# Editing a minibinder against a Ni/Fe hydrogenase

The target was a Ni/Fe hydrogenase from the Bacteroidota/Chlorobiota group.

Target sequence: MKNLNHKTTRIFGIGNSARQDDGLGWAFLDEIQRKGIFKGELHYCYQLNIEDAELVADAEKVIFADAYASDLSEGYKIEECKTNGEISYTTHALSPEAILALCENVYGKKPEAYVLKIKGFEWELSEGLTESAKQNLSGALEKVSEFL

Starting binder: VRKRRDELGSSEEELEKLIEFGPRMLSRMMKRIKSKGGEISEKDIKNLITIVDLIIERIEEILEAQ

Folding the sequences together gives this model.
Amino acid sequence: MKNLNHKTTRIFGIGNSARQDDGLGWAFLDEIQRKGIFKGELHYCYQLNIEDAELVADAEKVIFADAYASDLSEGYKIEECKTNGEISYTTHALSPEAILALCENVYGKKPEAYVLKIKGFEWELSEGLTESAKQNLSGALEKVSEFL
Amino acid sequence: VRKRRDELGSSEEELEKLIEFGPRMLSRMMKRIKSKGGEISEKDIKNLITIVDLIIERIEEILEAQ
Repeated sequence: MKNLNHKTTRIFGIGNSARQDDGLGWAFLDEIQRKGIFKGELHYCYQLNIEDAELVADAEKVIFADAYASDLSEGYKIEECKTNGEISYTTHALSPEAILALCENVYGKKPEAYVLKIKGFEWELSEGLTESAKQNLSGALEKVSEFL
Repeated sequence: VRKRRDELGSSEEELEKLIEFGPRMLSRMMKRIKSKGGEISEKDIKNLITIVDLIIERIEEILEAQ
């Protein structure tokens, strides 16, 4: 993973801060903004929508940060996001892979893209991250900061 | 920056933006298909249909959120 601190880097924080650890994607963006060294754009959203494909296509590098319910050995994972050029979706949700397929098919663009998963634990209708989720968020921030 | 909580406007404004965006997206894809030498592939047809479905799904989502 190359240096991600560019004006053409866009980070999408996905989630809902009203549902405890589902706010991890937004909390990740809050911490990046608080550090004040990131040069790119921060985009808060509840979900990815079809219109986001234009923003993604116009970027050189993209990170999709989201809460993850299943186990992760380090409490987070960052990995390259790829598409096979086929646009697909499930249950009305637009995945990062589907966004990349839209970028390729509509705009002819293949931005460098990553998915950042951060393990969450509780999802009740309440604000605030669990302590375990905060620890995983800190690990994710430290890892990504190596590339900023 | 796009945020649900900080979003200005109503479902009508979201729908109006999508009505403008949808045709633009389809038009741009058609231009790319034509630039490939003219013949549309089965994959291109499937992708076009999927984009239309995604636009419709997004419209329905906006209307249901009212």

All structures and binding effects described here were predicted by computation, and none was measured.

## Round 1: F21Y and E57K

With F21Y and E57K, the design ranked about the same, and the parent sequence was retained. In the binder's first helix, F21 had rested against target I50, E51 and E54; the more polar tyrosine kept only E51. In the second helix, K57 gave up the glutamate's hydrogen bond to target H92 but stayed against that ring, reaching Y89 and the T91 backbone too. Losses and gains may have cancelled.

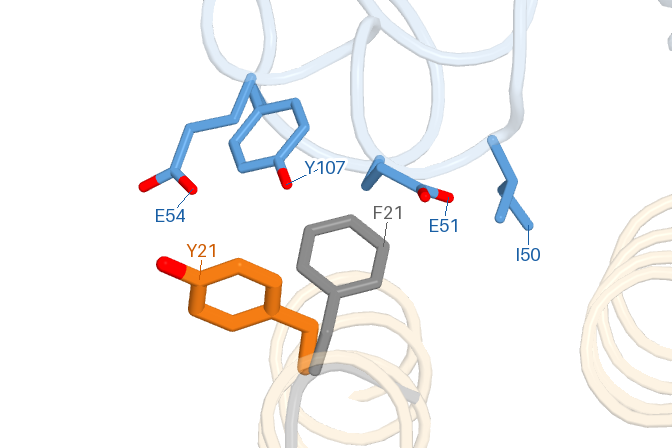
F21Y is shown with the old side chain in gray, the new one in orange, and target I50, E51, E54 and Y107 in blue. Here and below, any dashes link polar atoms that lie close in one sampled model; a bond that most other predictions lack is treated as absent in the text.

## Round 2: M29F

M29F was predicted to bind better and entered the parent sequence. Both side chains lay against target N105 and V106, at the end of a helix. A rigid aromatic ring probably covered the greasy valine more effectively than flexible methionine did. Nearby, binder M25 gained contact with target Y107, although binder N47 lost a hydrogen bond to the target's G85 backbone.

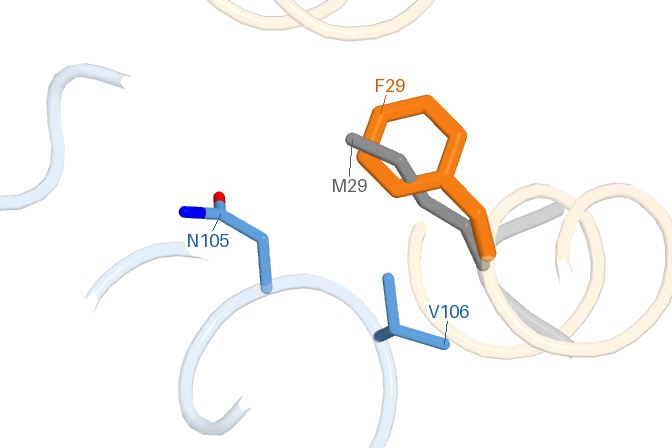
M29F is shown beside target N105 and V106.

## Round 3: R24H

R24H ranked worse and was discarded. From the first helix, the arginine had formed a salt bridge with target E54. Histidine, shorter and usually uncharged, made no lasting target contact, and binder F21 lost touch with E54 as well. This acidic spot appeared to favor a long, positive partner.

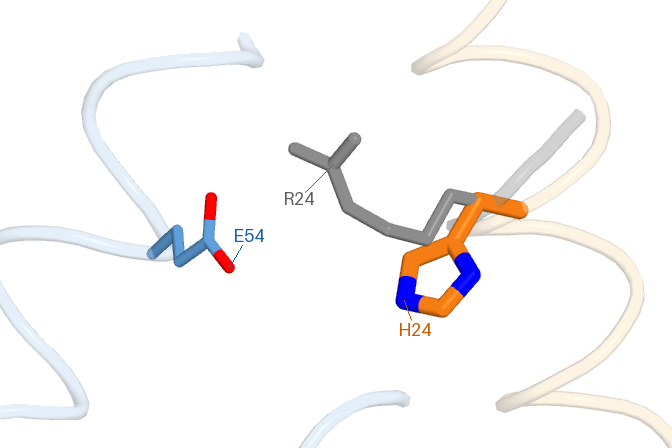
R24H is shown with target E54.

## Round 4: E57D and R58Q

Pairing E57D with R58Q left the ranking essentially unchanged, so neither was kept. In this parent sequence E57 leaned on target Y89, and aspartate added a hydrogen bond there. Glutamine at 58 traded the salt bridge with target E51 for hydrogen bonds to E51 and the I50 backbone, while staying against N49. Neutral hydrogen bonds could apparently stand in for the charge pair, at least alongside D57.

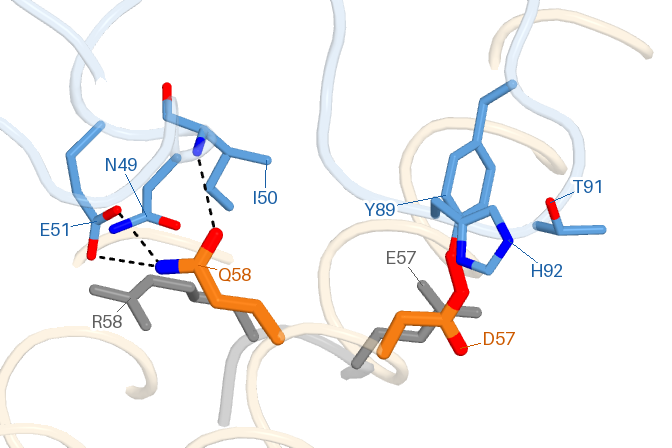
R58Q and E57D are shown with target N49, I50, E51, Y89, T91 and H92.

## Round 5: R2M, K3L, R5G and R24F

The combination of R2M, K3L, R5G and R24F was predicted to bind worse and was dropped. Along the binder's N-terminal strand, M2 moved to target E41, L42 and H43, and L3 settled against Y44. However, the arginines at binder positions 2, 5 and 24 had formed salt bridges with target D30, D52 and E54, respectively, and all disappeared. F24 merely grazed target Y107. Lost charge pairing was a plausible cause, though no single edit could be blamed.

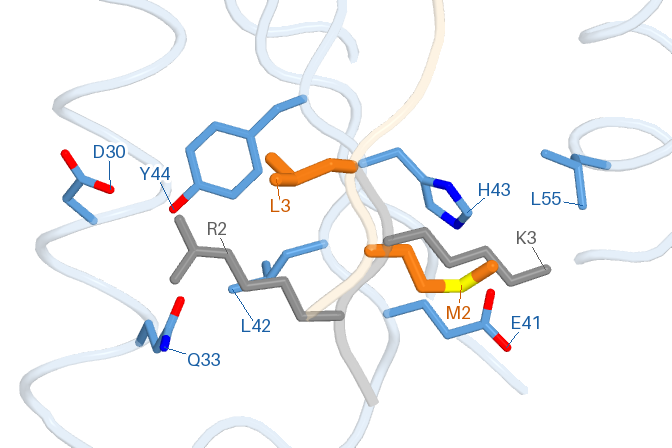
R2M and K3L are shown with target D30, Q33, E41, L42, H43, Y44 and L55.

## Round 6: R5N, L18M, L54N and R58A

R5N, L18M, L54N and R58A together ranked far worse, and the parent sequence stood. Binder L54, in the second helix, had nestled among target I50, Y89 and L94; polar asparagine touched only I50. Alanine at 58 abandoned target N49, I50 and E51, and N5 lost the bridge to target D52. M18 remained as peripheral as the leucine had been. The binder also shifted on the target, perhaps because neighboring hydrophobic and charged anchors were removed at once.

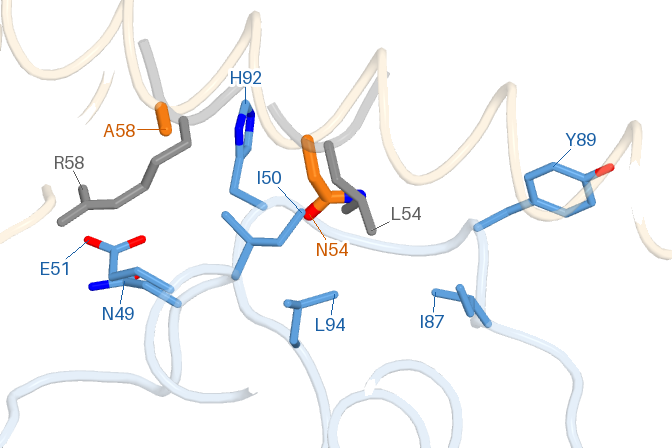
L54N and R58A are shown with target N49, I50, E51, I87, Y89, H92 and L94.

## Round 7: K17R

K17R made no appreciable difference to the ranking and was not adopted. Neither side chain at this first-helix position held a contact with the target, so exchanging one positive charge for another presumably left the interface alone.

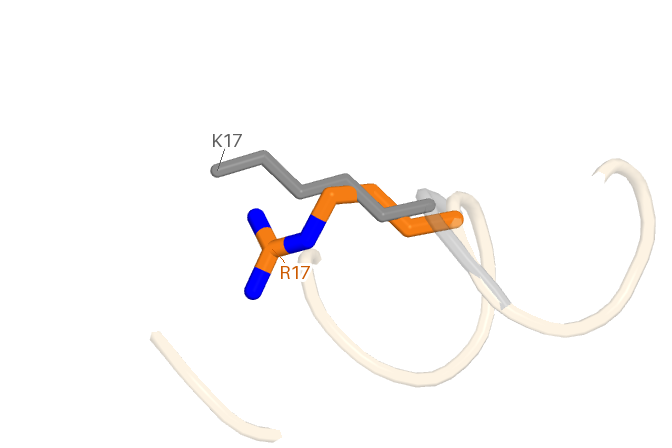
K17R is shown with no target residue near enough to draw.

## Round 8: K3I and E7A

Predicted binding improved with K3I and E7A, and both were carried forward. Binder K3 had only brushed target L42 and Y44, whereas isoleucine fitted against Q33 and Y44. Its neighbors R2 and R4 gained backbone hydrogen bonds to target G40 and L42, respectively. Isoleucine's branched side chain favors strand geometry, which may have helped the binder pair with the target's strand. Loop position 7 made no steady contact before or after, but its contribution was not separated out.

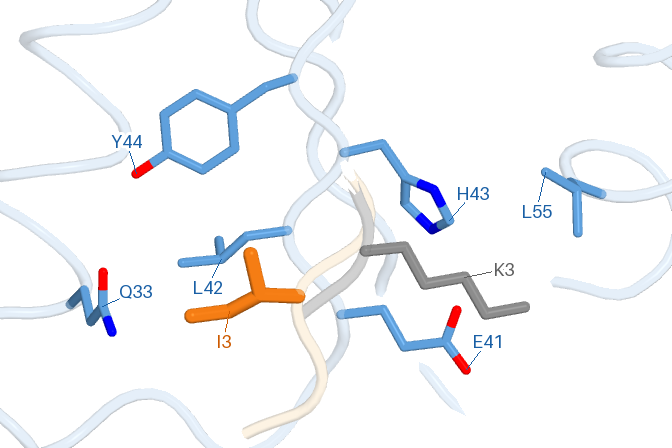
K3I is shown with target Q33, E41, L42, H43, Y44 and L55.

## Round 9: V1Q and R28K

The design carrying V1Q and R28K ranked level with the parent sequence, which stayed in place. Glutamine replaced the terminal valine's hydrophobic contacts at target F38 and L42 with hydrogen bonds to their backbones, while binder R2 lost its backbone bonds to target G40 and L42. This looked like an even exchange. In the first helix, K28 lay against target Y107 just as arginine had.

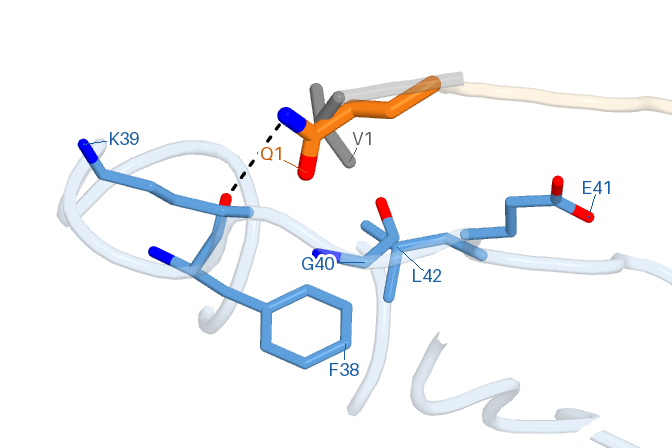
V1Q is shown with target F38, K39, G40, E41 and L42.

## Round 10: L8G

L8G left predicted binding about where it was and was set aside. Removing this loop side chain ended its contact with target Y46, but binder D6 gained a hydrogen bond to the Y46 backbone. Either that compensated, or the leucine had contributed little.

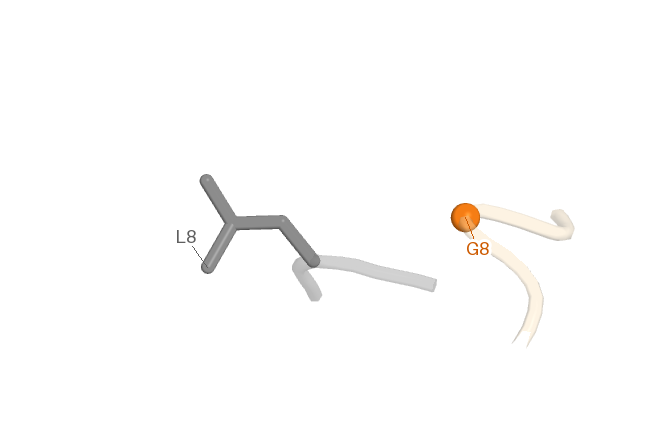
L8G is shown with the old binder overlaid on the new pose and no target residue close enough to draw.

## Round 11: R4Y, R28K, N47D and E57H

R4Y, R28K, N47D and E57H ranked better as a set, and all joined the parent sequence. Y4 preserved the backbone pairing with target L42 and Y44 and lay against E41 and H43, while binder I3 gained contact with L42. H57 rested against target H92, which the glutamate had by then only skimmed. K28 kept target Y107, and D47, in the second helix, kept target I87 and the hydrogen bond to N105. The new rings at 4 and 57 offered a reasonable explanation, but neither was tested alone.

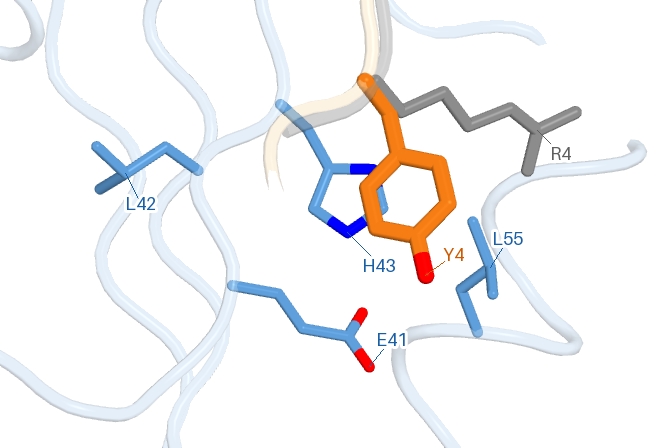
R4Y is shown with target E41, L42, H43 and L55.

## Round 12: Y4R, D47K, L54Y and H57L

With Y4R, D47K, L54Y and H57L, the design was predicted to bind far worse, and the edits were rejected. R4 formed a salt bridge with target E41 but came close to the like charge of target R10. L57 left target H92 for Y89. K47 retained target I87 and N105, and Y54 retained I50, Y89 and L94. The contacts did not readily explain so large a drop; charge repulsion or crowding by the bulkier tyrosine may have contributed.

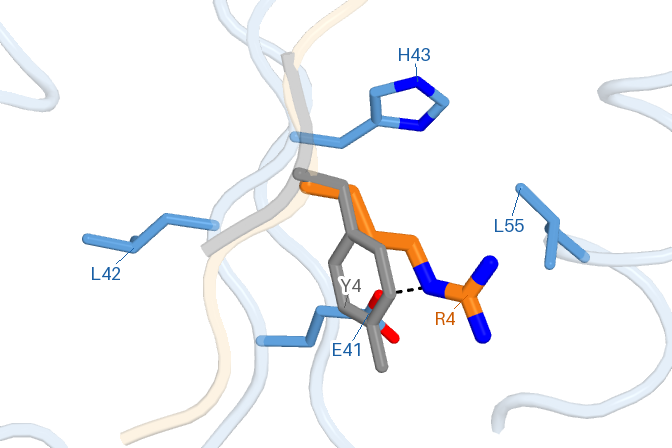
Y4R is shown with target E41, L42, H43 and L55.

## Round 13: V1Q and T50N

V1Q with T50N ranked worse, so the parent sequence was unchanged. Binder T50, in the second helix, had touched target I87 and Y89; asparagine gained a hydrogen bond to the I87 backbone but lost Y89. Q1 gave up target F38, and binder R2 lost its backbone pairing and its bridge to target E41. Because V1Q had been tolerated in round 9, suspicion fell on T50N, although the partner edit and parent sequence had differed.

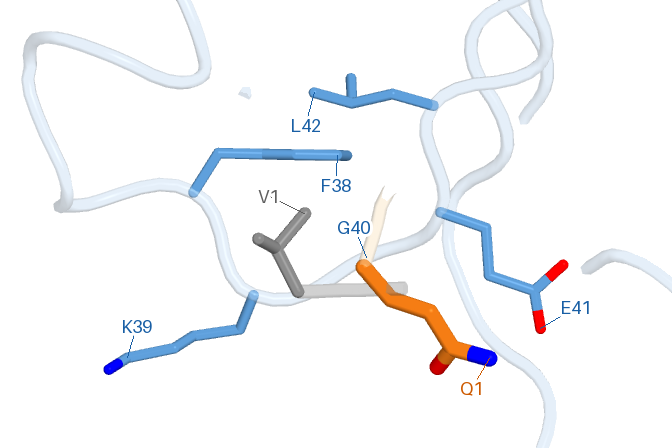
V1Q is shown with target F38, K39, G40, E41 and L42.

## Round 14: Y4P and R32K

Predicted binding worsened with Y4P and R32K, and neither was kept. Proline lacks the backbone NH used in strand pairing, and position 4 lost its hydrogen bonds to target L42 and Y44 along with its side-chain contacts. Binder V1 also came away from the target. In the first helix, K32 exchanged the arginine's contacts with target V106 and G108 for hydrogen bonds to the E104 and N105 backbones. The disrupted strand seemed the likelier cause.

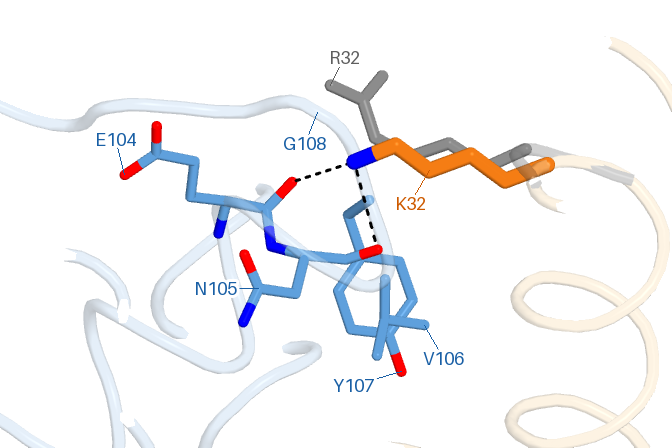
R32K is shown with target E104, N105, V106, Y107 and G108.

## Round 15: D53R

D53R ranked neither better nor worse and was not retained. The aspartate, in the second helix, had touched target Y89, whereas arginine found no stable partner. That contact seemed dispensable, even with the charge reversed.

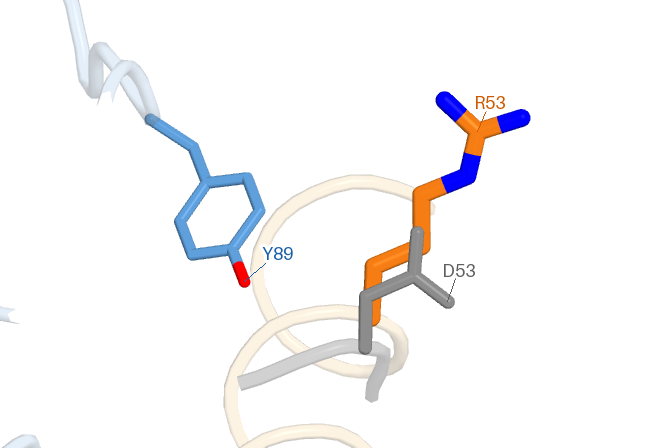
D53R is shown with target Y89.

## Round 16: V1Q and R5H

Combining V1Q with R5H gave much the same ranking, and the parent sequence remained. Binder R5 had rested on target Y44; histidine reached F12, H43 and C45 and hydrogen-bonded to H43, D52 and the Y44 backbone. Q1 again lost target F38, and binder R2 swung from target G40, E41 and L42 toward D30, Q33 and Y44. Gains at position 5 may have offset losses at the tip.

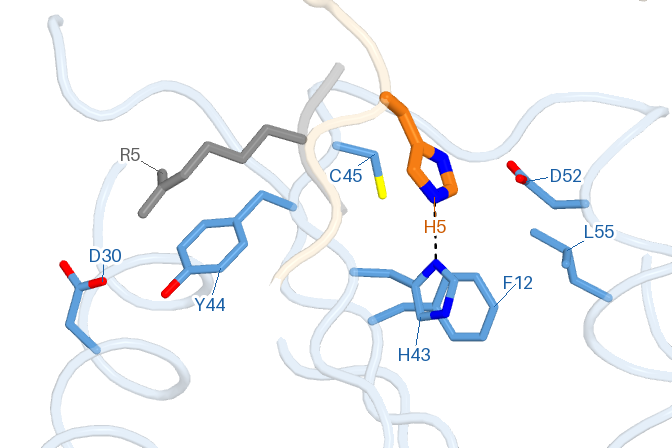
R5H is shown with target F12, D30, H43, Y44, C45, D52 and L55.

## Round 17: D6L

D6L was predicted to bind about as well as the parent sequence and was not taken up. In the loop after the binder's strand, leucine kept target C45 and Y46 and added hydrophobic contact with W26 and Y44, but the backbone hydrogen bond to Y44 vanished. Binder I3 and L8 also lost target L42 and Y46, respectively, so the new contacts may simply have replaced old ones.

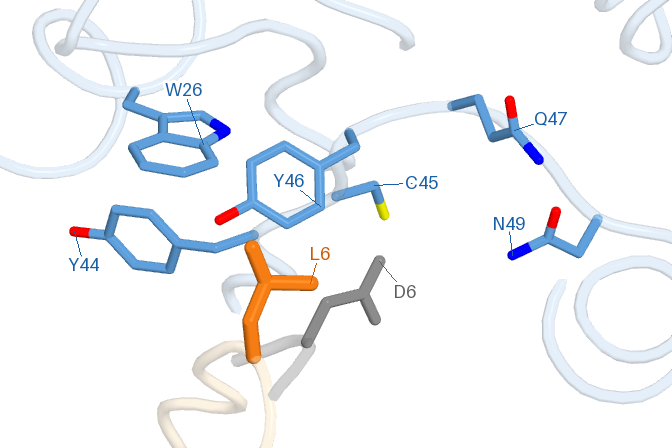
D6L is shown with target W26, Y44, C45, Y46, Q47 and N49.

## What the predictions favor

The best design came from round 11 and carried K3I, R4Y, E7A, R28K, M29F, N47D and E57H. It ranked far better than the start, and its interface was predicted with confidence.

Final binder: VRIYRDALGSSEEELEKLIEFGPRMLSKFMKRIKSKGGEISEKDIKDLITIVDLIIHRIEEILEAQ

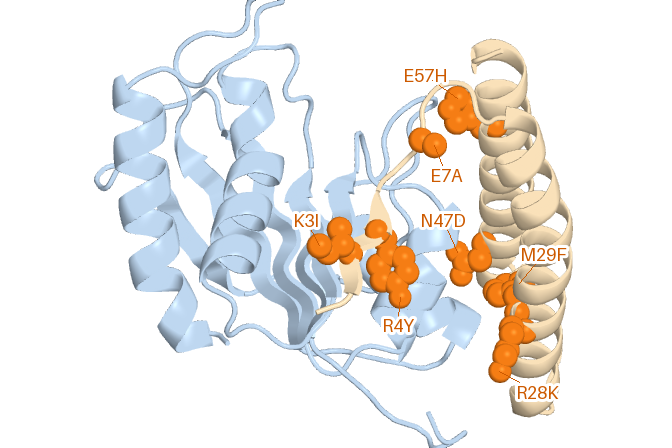
The whole final complex is shown with the target in pale blue, the binder in pale orange and the changed side chains as orange spheres.

The predictions favored a binder strand paired with target G40 through Y44, with a branched hydrophobic residue at 3 and an aromatic one at 4, though both arrived alongside other edits.

In the binder's first helix, the clearest preferences, each tested alone, were phenylalanine over methionine at 29, against target V106, and arginine over histidine at 24, facing target E54. Binder F21 and M25 supplied hydrophobic cover for target I50.

In the second helix, the best design placed threonine at 50 against target I87 and Y89, leucine at 54 among target I50, Y89 and L94, and histidine at 57 against target H92. Position 58 appeared to need a long polar side chain, arginine or glutamine, that could reach target E51.

The modelled results argued against removing the charge at binder position 24. More tentatively, since these edits came in groups, they argued against proline in the strand, asparagine at 50, asparagine or tyrosine at 54, and alanine at 58. Single edits at binder positions 6, 8, 17 and 53 offered no predicted gain.